# Mutations in a nanobody modelled against a Micromonospora pisi enzyme

A helical glutamate is the most distinctive residue of this site, with an alanine, a histidine and a valine on the neighbouring turns. It belongs to the target, a catechol 2,3-dioxygenase-like lactoylglutathione lyase family enzyme from Micromonospora pisi, and the sequence shown may be one domain of that protein. The binder is a nanobody (VHH) of 122 residues. All structures and outcomes below are computed, and none is a laboratory measurement.

Target sequence: MTTRLHHLAITATDLAKSAPGYDAILGVLGYRRHITTDAICTWNGREPEILLYPAEGDDRTPHQHGRPGWQHSAFTVADRATVHAAHEAAVDSGWTVVHPPKEYNYTPGYFAVFVEDLDGVRLEIAHIPATGK

Starting nanobody: QVQLAESGGGLVQAGGSLRLSCAASGRTFTIIIMGWFRQAPGKERDFVAGIGRRTGYTYYADSVKGRFTITRDNYKNTLYLQMDSLKPEDTAVYYCKGLFRSVSTGTVFDVWGQGTLVTVSS

Structure prediction before any mutation:
Amino acid sequence: MTTRLHHLAITATDLAKSAPGYDAILGVLGYRRHITTDAICTWNGREPEILLYPAEGDDRTPHQHGRPGWQHSAFTVADRATVHAAHEAAVDSGWTVVHPPKEYNYTPGYFAVFVEDLDGVRLEIAHIPATGK
Amino acid sequence: QVQLAESGGGLVQAGGSLRLSCAASGRTFTIIIMGWFRQAPGKERDFVAGIGRRTGYTYYADSVKGRFTITRDNYKNTLYLQMDSLKPEDTAVYYCKGLFRSVSTGTVFDVWGQGTLVTVSS
């Protein structure tokens, strides 16, 4: 058995407001909504599973990129068309486009978009072509 | 359900032009992105061109850049591919593909058209 990230949990200021955007973006990535309650929304069909929880307490300060904590998560996708589709889904959901789809010099053909959800949680959707060994 | 119907394929001489159309029909969906793919005999389907619903951003395979132009009519839910300066290697079945979201369920799904044959003779 190989160690893998089983799930990633994200806190949203307003679960009901944030979940539709995750339906759109994660749906592009091949996820499907699984559990829906007042206390949690989940998506499965891919690994890791994604969980969305409502914020607790009174503090509703958005996540800020650059503070200590989760800096971003990255999903790999099979082609550049899916990177573009995730970009479209993010715009349609009112998410912030941090970096529109473009190539990066990390490895040959690396093509990615960076977006932030309604609370500033940053996701990268990347097509990372396999290199020759 | 969403259905895609391509039209405009045919036989054309090298250097000529064709315009493909793809009409999207069905109930209660929103478009995320639409595009064109092609499949030459004995080969896999290859990406040709795509256009985003919200951004209008267009992107092309290197082999067609500068010769093909993708556009859409949002009121008619119709996608177009203008193909100019056609070459014999453009001969293929051209497929329209769309990625959609159901208004009622929020589910994301893809749909392929049945394809339209383009033959470019020398």

Residues are numbered sequentially along each chain, without an antibody numbering scheme. The glutamate is target E88. In the starting model, the nanobody's CDR2 loop makes backbone hydrogen bonds to it through R53, R54 and T55, and R54 also forms a salt bridge with target D92. Binder Y57 and Y59 rest against target H84. In CDR1, I32 and I33 cover target A85, and I33 also meets H84. CDR3 reaches a second patch, made up of target P20, A24, G27 and V28. Each mutant is built on the running best, initially the starting design, and is compared with it.

Mutant 1. G52S, in CDR2, ranks far worse and is not kept. The glycine only grazes target E88, but it directly precedes the binder residues that hydrogen-bond to that glutamate. With serine there, the model finds no reliable placement for the nanobody, so the new contacts are unknown. Glycine takes up little room and allows backbone angles that other residues resist, and either property may matter at this position.

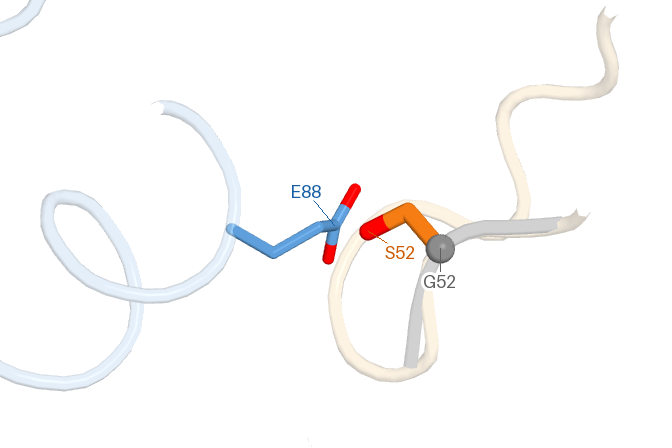
G52S beside target E88, with the mutant overlaid on the earlier design's pose; in the close-ups the old side chain is gray, the new one orange and the target's residues blue. Only one of the repeated predictions is pictured each time, with dashes for its possible hydrogen bonds; a bond that most other predictions lack is treated as absent in the text.

Mutant 2. T55R also ranks far worse, and threonine stays. This CDR2 residue lies against target H87, E88 and V91, and hydrogen-bonds to E88 through both its backbone and its side chain. The arginine mutant has no dependable docked structure. A positive charge might seem a good partner for glutamate, but the long side chain probably cannot fit where a short hydroxyl-bearing one sits.

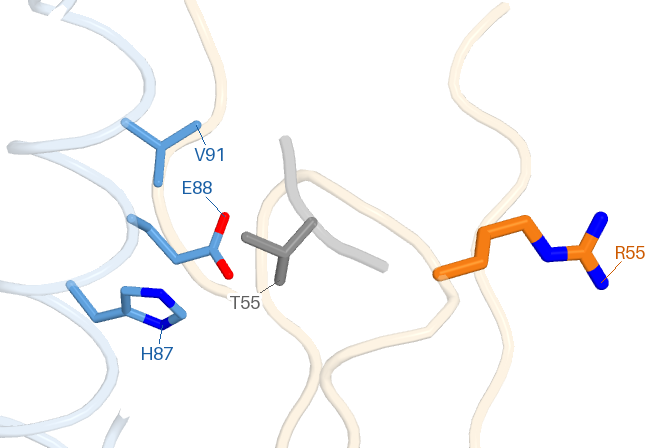
T55R overlaid on the earlier design's pose, with target H87, E88 and V91.

Mutant 3. R101S and V108I, both in CDR3, together rank far worse, and neither is retained. In the running best, R101 lies on target A24 and hydrogen-bonds to the backbone of P20, while V108 covers target G27. The mutant's position on the target is uncertain. Serine is probably too short to replace the arginine's contacts, and isoleucine adds a little bulk, but this pair cannot show which mutation is responsible.

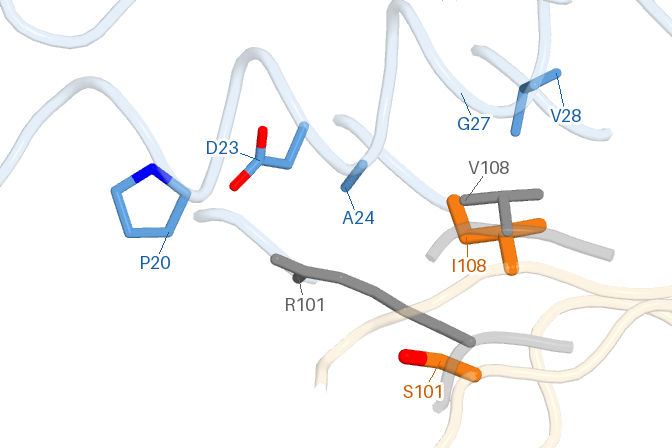
R101S and V108I with target P20, D23, A24, G27 and V28.

Mutant 4. Combining G52S with R101Y ranks far worse, so the running best is unchanged. The mutations remove the glycine beside target E88 and the arginine that reaches target P20 and A24, and no convincing complex emerges. G52S has the same effect alone, so the result says little about tyrosine at binder position 101.

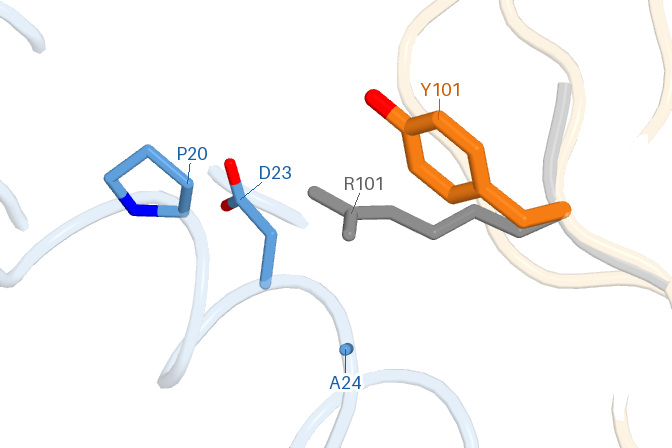
R101Y overlaid on the earlier design's pose, with target P20, D23 and A24.

Mutant 5. T55S leaves the ranking about the same and is not adopted. Serine keeps the side-chain hydrogen bond to target E88, but gives up threonine's backbone bond and its packing against H87, E88 and V91. Binder R53 and R54 also lose their backbone bonds to E88. Meanwhile binder I32 shifts from target A85 to E88 and D92, and framework F47 meets target A81. These gains may offset the losses. Set beside T55R, the result suggests that this position suits a small residue with a hydroxyl.

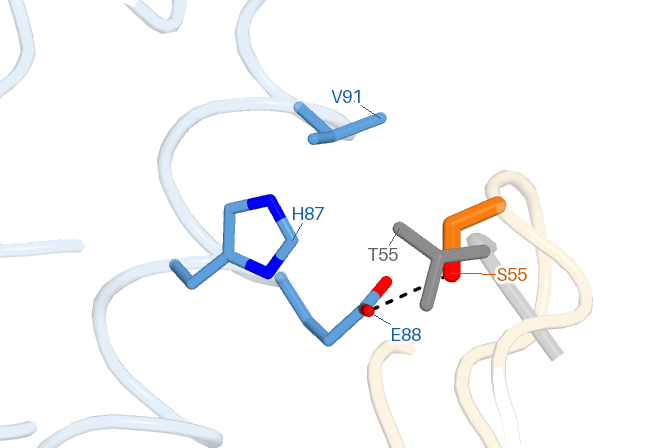
T55S with target H87, E88 and V91.

Mutant 6. The CDR2 pair R54Y and Y57K ranks far worse and is discarded. R54 normally lies along target V91 and D92 and forms a salt bridge with the latter, while Y57 leans on target H84. The model cannot settle on a binding arrangement for the mutant. Losing the charge pair could contribute, as could putting a charged lysine in place of a ring against H84, but the effects are not separable.

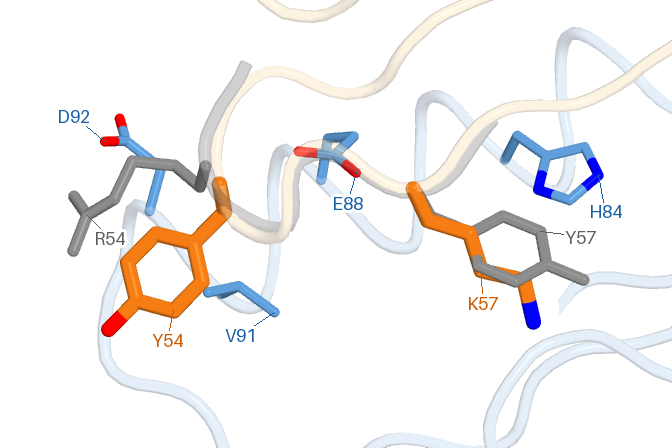
R54Y and Y57K overlaid on the earlier design's pose, with target H84, E88, V91 and D92.

Mutant 7. G106D, in CDR3, makes no appreciable difference to the ranking, and glycine is retained. The glycine has no lasting contact with the target, whereas the aspartate touches target P20. Binder R101 gains a salt bridge with target D92, F47 reaches A81, and I32 moves from A85 to E88. Against this, binder R53 and R54 lose their backbone bonds to E88. The interface appears to rearrange without a net benefit.

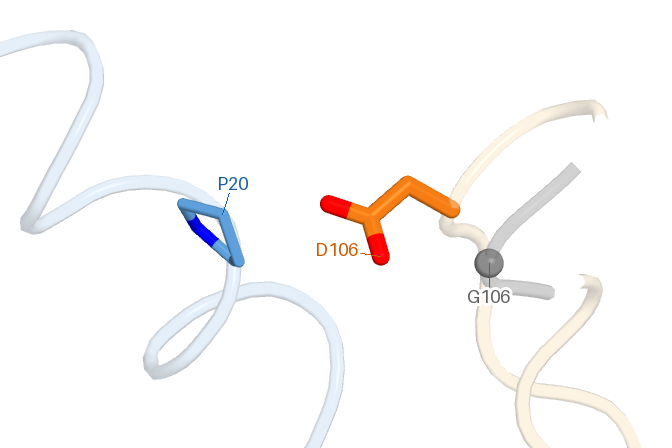
G106D with target P20.

Mutant 8. Y59D ranks far better and becomes the running best. The CDR2 tyrosine rests on target H84, but the aspartate that replaces it makes no persistent contact with the target. The only gain elsewhere is between binder I32 and target V28. These contacts do not explain so large an improvement. One possibility is that the bulky ring hinders the nanobody's approach to the helix.

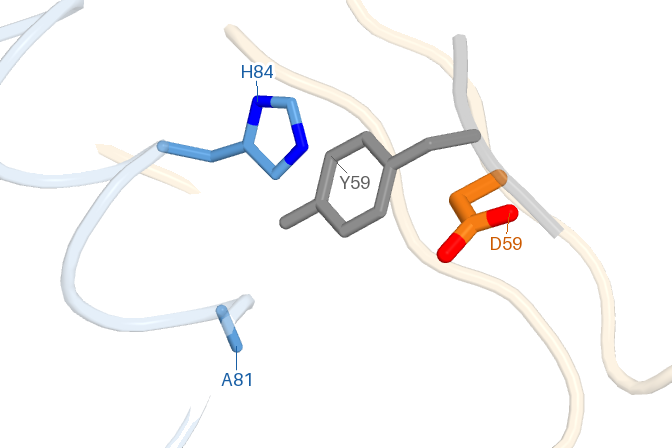
Y59D with target A81 and H84.

Mutant 9. Y57M with L99I ranks better, and both mutations join Y59D in the running best. In CDR2, methionine keeps the tyrosine's contact with target H84 and extends to P101 in a target loop. In CDR3, the leucine lies on target V28, whereas the isoleucine only brushes A85. Binder I32 also leaves V28. Binder D59 now forms a salt bridge with target R80, and both hydrogen-bonds to and lies against H84. The nanobody seems to sit in a way that lets the aspartate find polar partners, although neither mutation can be credited from this pair alone.

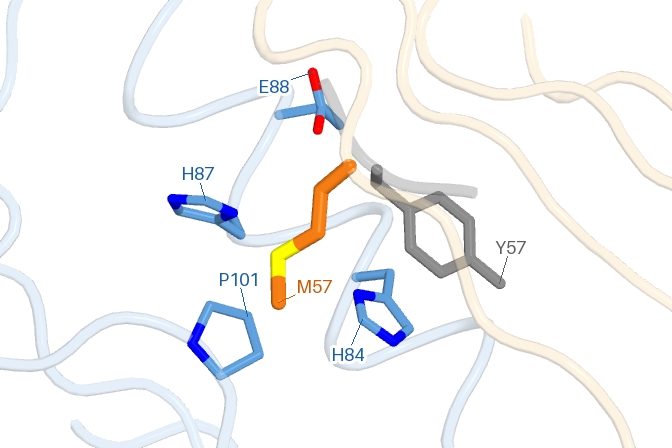
Y57M with target H84, H87, E88 and P101.

Mutant 10. G52Y ranks far worse, and the glycine remains. Where glycine has only a glancing contact with target E88, tyrosine leaves the model without a trustworthy complex. Serine is already poorly tolerated here, so a large ring plausibly crowds or distorts the same part of CDR2.

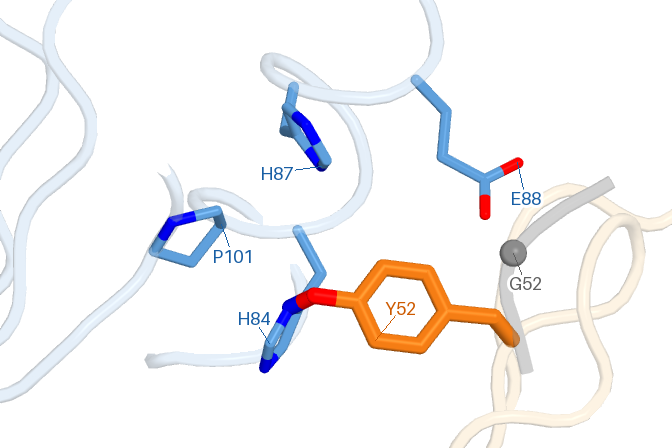
G52Y with target H84, H87, E88 and P101.

Mutant 11. I33V, in CDR1, ranks better and is carried forward with Y57M, Y59D and L99I. Valine keeps the isoleucine's contacts with target H84 and A85 and adds A81, despite being one carbon smaller. The framework also engages: binder F37 meets target D79 and A81, and F47 meets R80. Binder T55 loses target H87, R101 loses its bond to the P20 backbone, and V108 leaves A24. The shorter side chain probably lets the nanobody settle closer to this end of the helix, where the target's alanines present a flat, nonpolar surface.

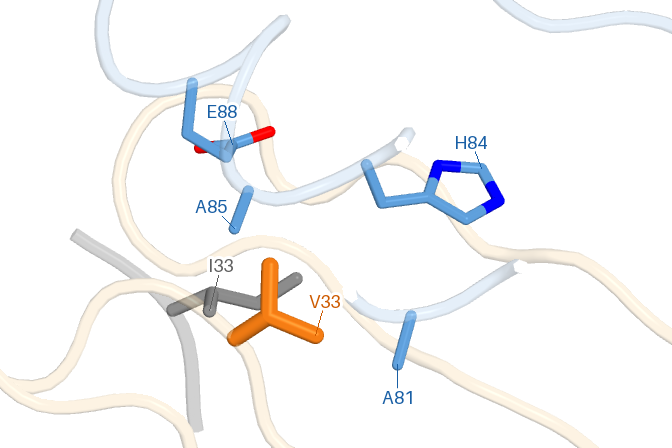
I33V with target A81, H84, A85 and E88.

Mutant 12. Restoring the original tyrosine with M57Y ranks worse, so methionine stays. Tyrosine still lies on target H84, but it exchanges methionine's packing against target P101 for a hydrogen bond to that residue's backbone. Because this mutation is made alone, it supports methionine at binder position 57 in the present background. A flexible nonpolar chain seems to fit between the histidine and the proline better than a rigid ring, even one that adds a hydrogen bond.

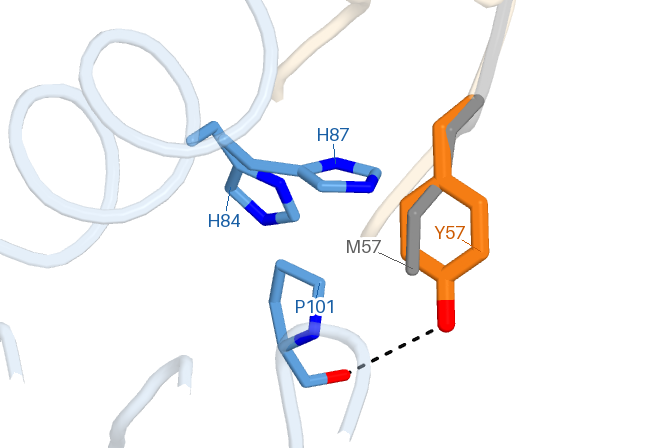
M57Y with target H84, H87 and P101.

Mutant 13. With I32E in CDR1, the design ranks worse and is set aside. The isoleucine covers target A85 and E88, while the glutamate loses that packing and brings a negative charge close to target D92. Binder R53 gains a salt bridge with D92 and T55 regains H87, but framework Y60 loses a backbone hydrogen bond to target R80. Charge repulsion and the loss of nonpolar contact likely outweigh the gains.

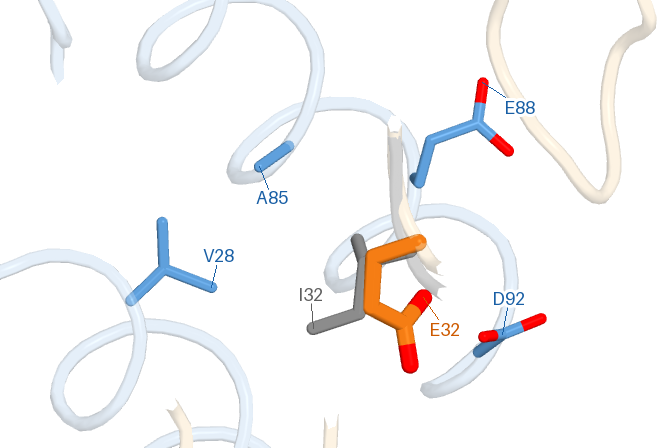
I32E with target V28, A85, E88 and D92.

Mutant 14. R54N together with V108H ranks far worse, and neither is kept. Asparagine preserves the backbone bond to target E88, but it loses contact with V91 and replaces the salt bridge to D92 with a hydrogen bond. Histidine keeps the valine's contacts with target G27 and V28 and adds A24. Elsewhere, binder R53 loses its backbone bond to E88, T55 leaves V91, and Y60 loses its bond to R80. The missing charge at position 54 and the larger, polar ring at 108 are both possible causes.

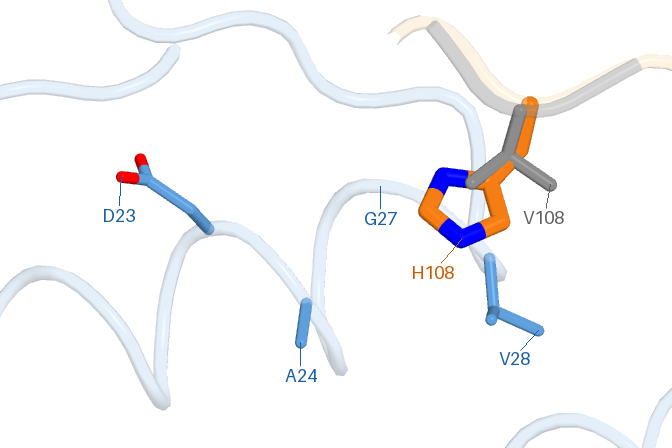
V108H with target D23, A24, G27 and V28.

Mutant 15. G52M ranks far worse and is dropped. Methionine lies against target H84 and E88, making more contact than glycine does, but binder R53, R54 and T55 all lose their backbone hydrogen bonds to E88. The side chain appears to push the loop away from the glutamate. Mutants 5 and 7 lose some of these bonds without penalty, so crowding or backbone strain may contribute as well. Serine, tyrosine and methionine all fare badly here, which points to a need for glycine itself.

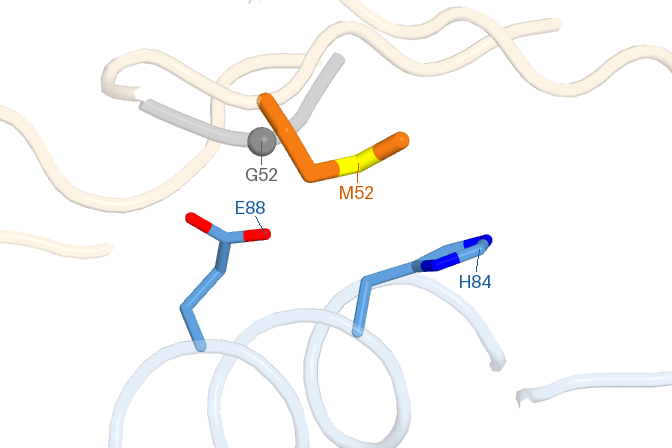
G52M with target H84 and E88.

Mutant 16. The pair R54I and I99L ranks far worse, leaving the running best as it is. Isoleucine at 54 keeps the backbone bond to target E88 and lies on V91 and D92, but cannot form a salt bridge. At 99, the isoleucine of the running best covers target A81, T82 and A85, whereas leucine only skims A85. Binder T55 regains H87, but F37 and F47 lose their contacts with target D79, A81 and R80. Both ends of the helix seem to be held less well, and the cost cannot be assigned to either mutation.

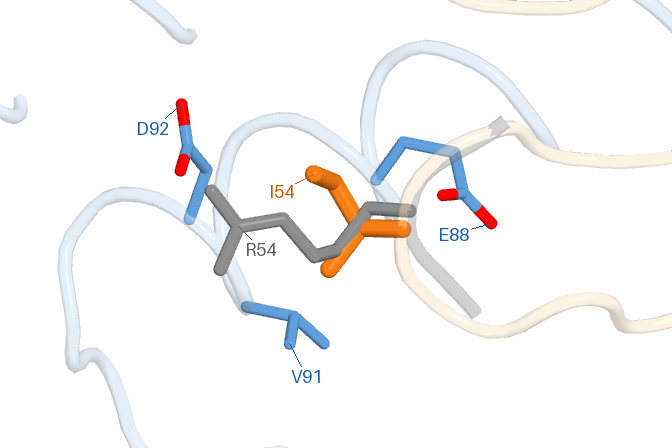
R54I with target E88, V91 and D92.

Mutant 17. V108I alone ranks about level with the running best, and valine is kept. Both side chains lie on target G27 and V28, so the extra carbon finds no new partner. This tolerance suggests that R101S is the damaging mutation in mutant 3, although the two backgrounds differ.

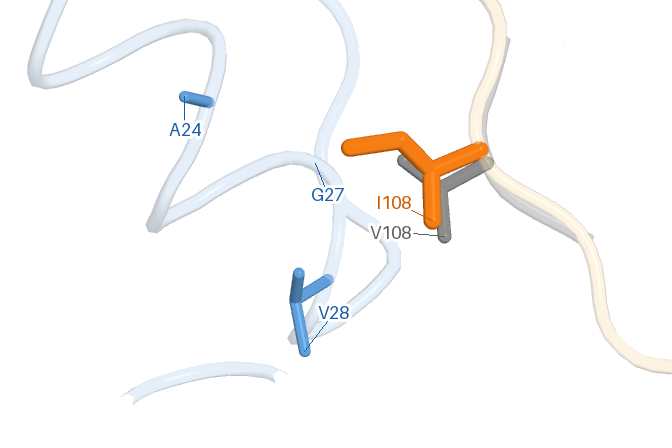
V108I with target A24, G27 and V28.

The best design overall is mutant 11, which carries I33V, Y57M, Y59D and L99I. It ranks far better than the starting nanobody, and its interface is predicted with confidence.

Final nanobody: QVQLAESGGGLVQAGGSLRLSCAASGRTFTIIVMGWFRQAPGKERDFVAGIGRRTGMTDYADSVKGRFTITRDNYKNTLYLQMDSLKPEDTAVYYCKGIFRSVSTGTVFDVWGQGTLVTVSS

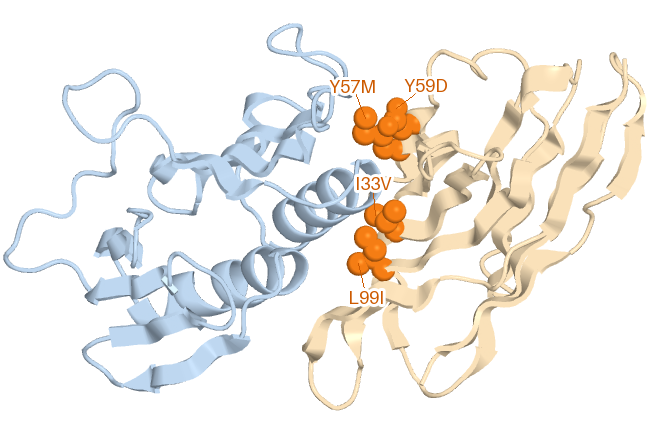
The whole final complex, with the target pale blue, the binder pale orange and the side chains that differ from the start as orange spheres.

The predictions favor a binder that follows the target helix from R80 to D92, with the CDR2 backbone close around E88. That arrangement calls for glycine at binder position 52 and a small hydroxyl-bearing residue, threonine or serine, at 55. Arginine at 54 complements target D92 and appears worth keeping, although it is only ever replaced alongside another mutation. Near target H84, the models prefer methionine to tyrosine at 57, where it reaches P101, and aspartate to tyrosine at 59, where it can pair with R80.

The surface around target A81 and A85 suits compact, branched nonpolar residues: isoleucine at binder position 32, valine at 33 and, with less certainty, isoleucine at 99. Binder F37, F47, Y60 and K97 complete this end of the interface, with K97 forming a salt bridge to target D79. On the second patch, valine or isoleucine at 108 covers target G27 and V28, and the arginine at 101, which contacts A24, is probably best retained. The predictions argue against any side chain at 52, a long one at 55, a tyrosine ring at 57 or 59, and a negative charge at 32, next to the target's acidic D92.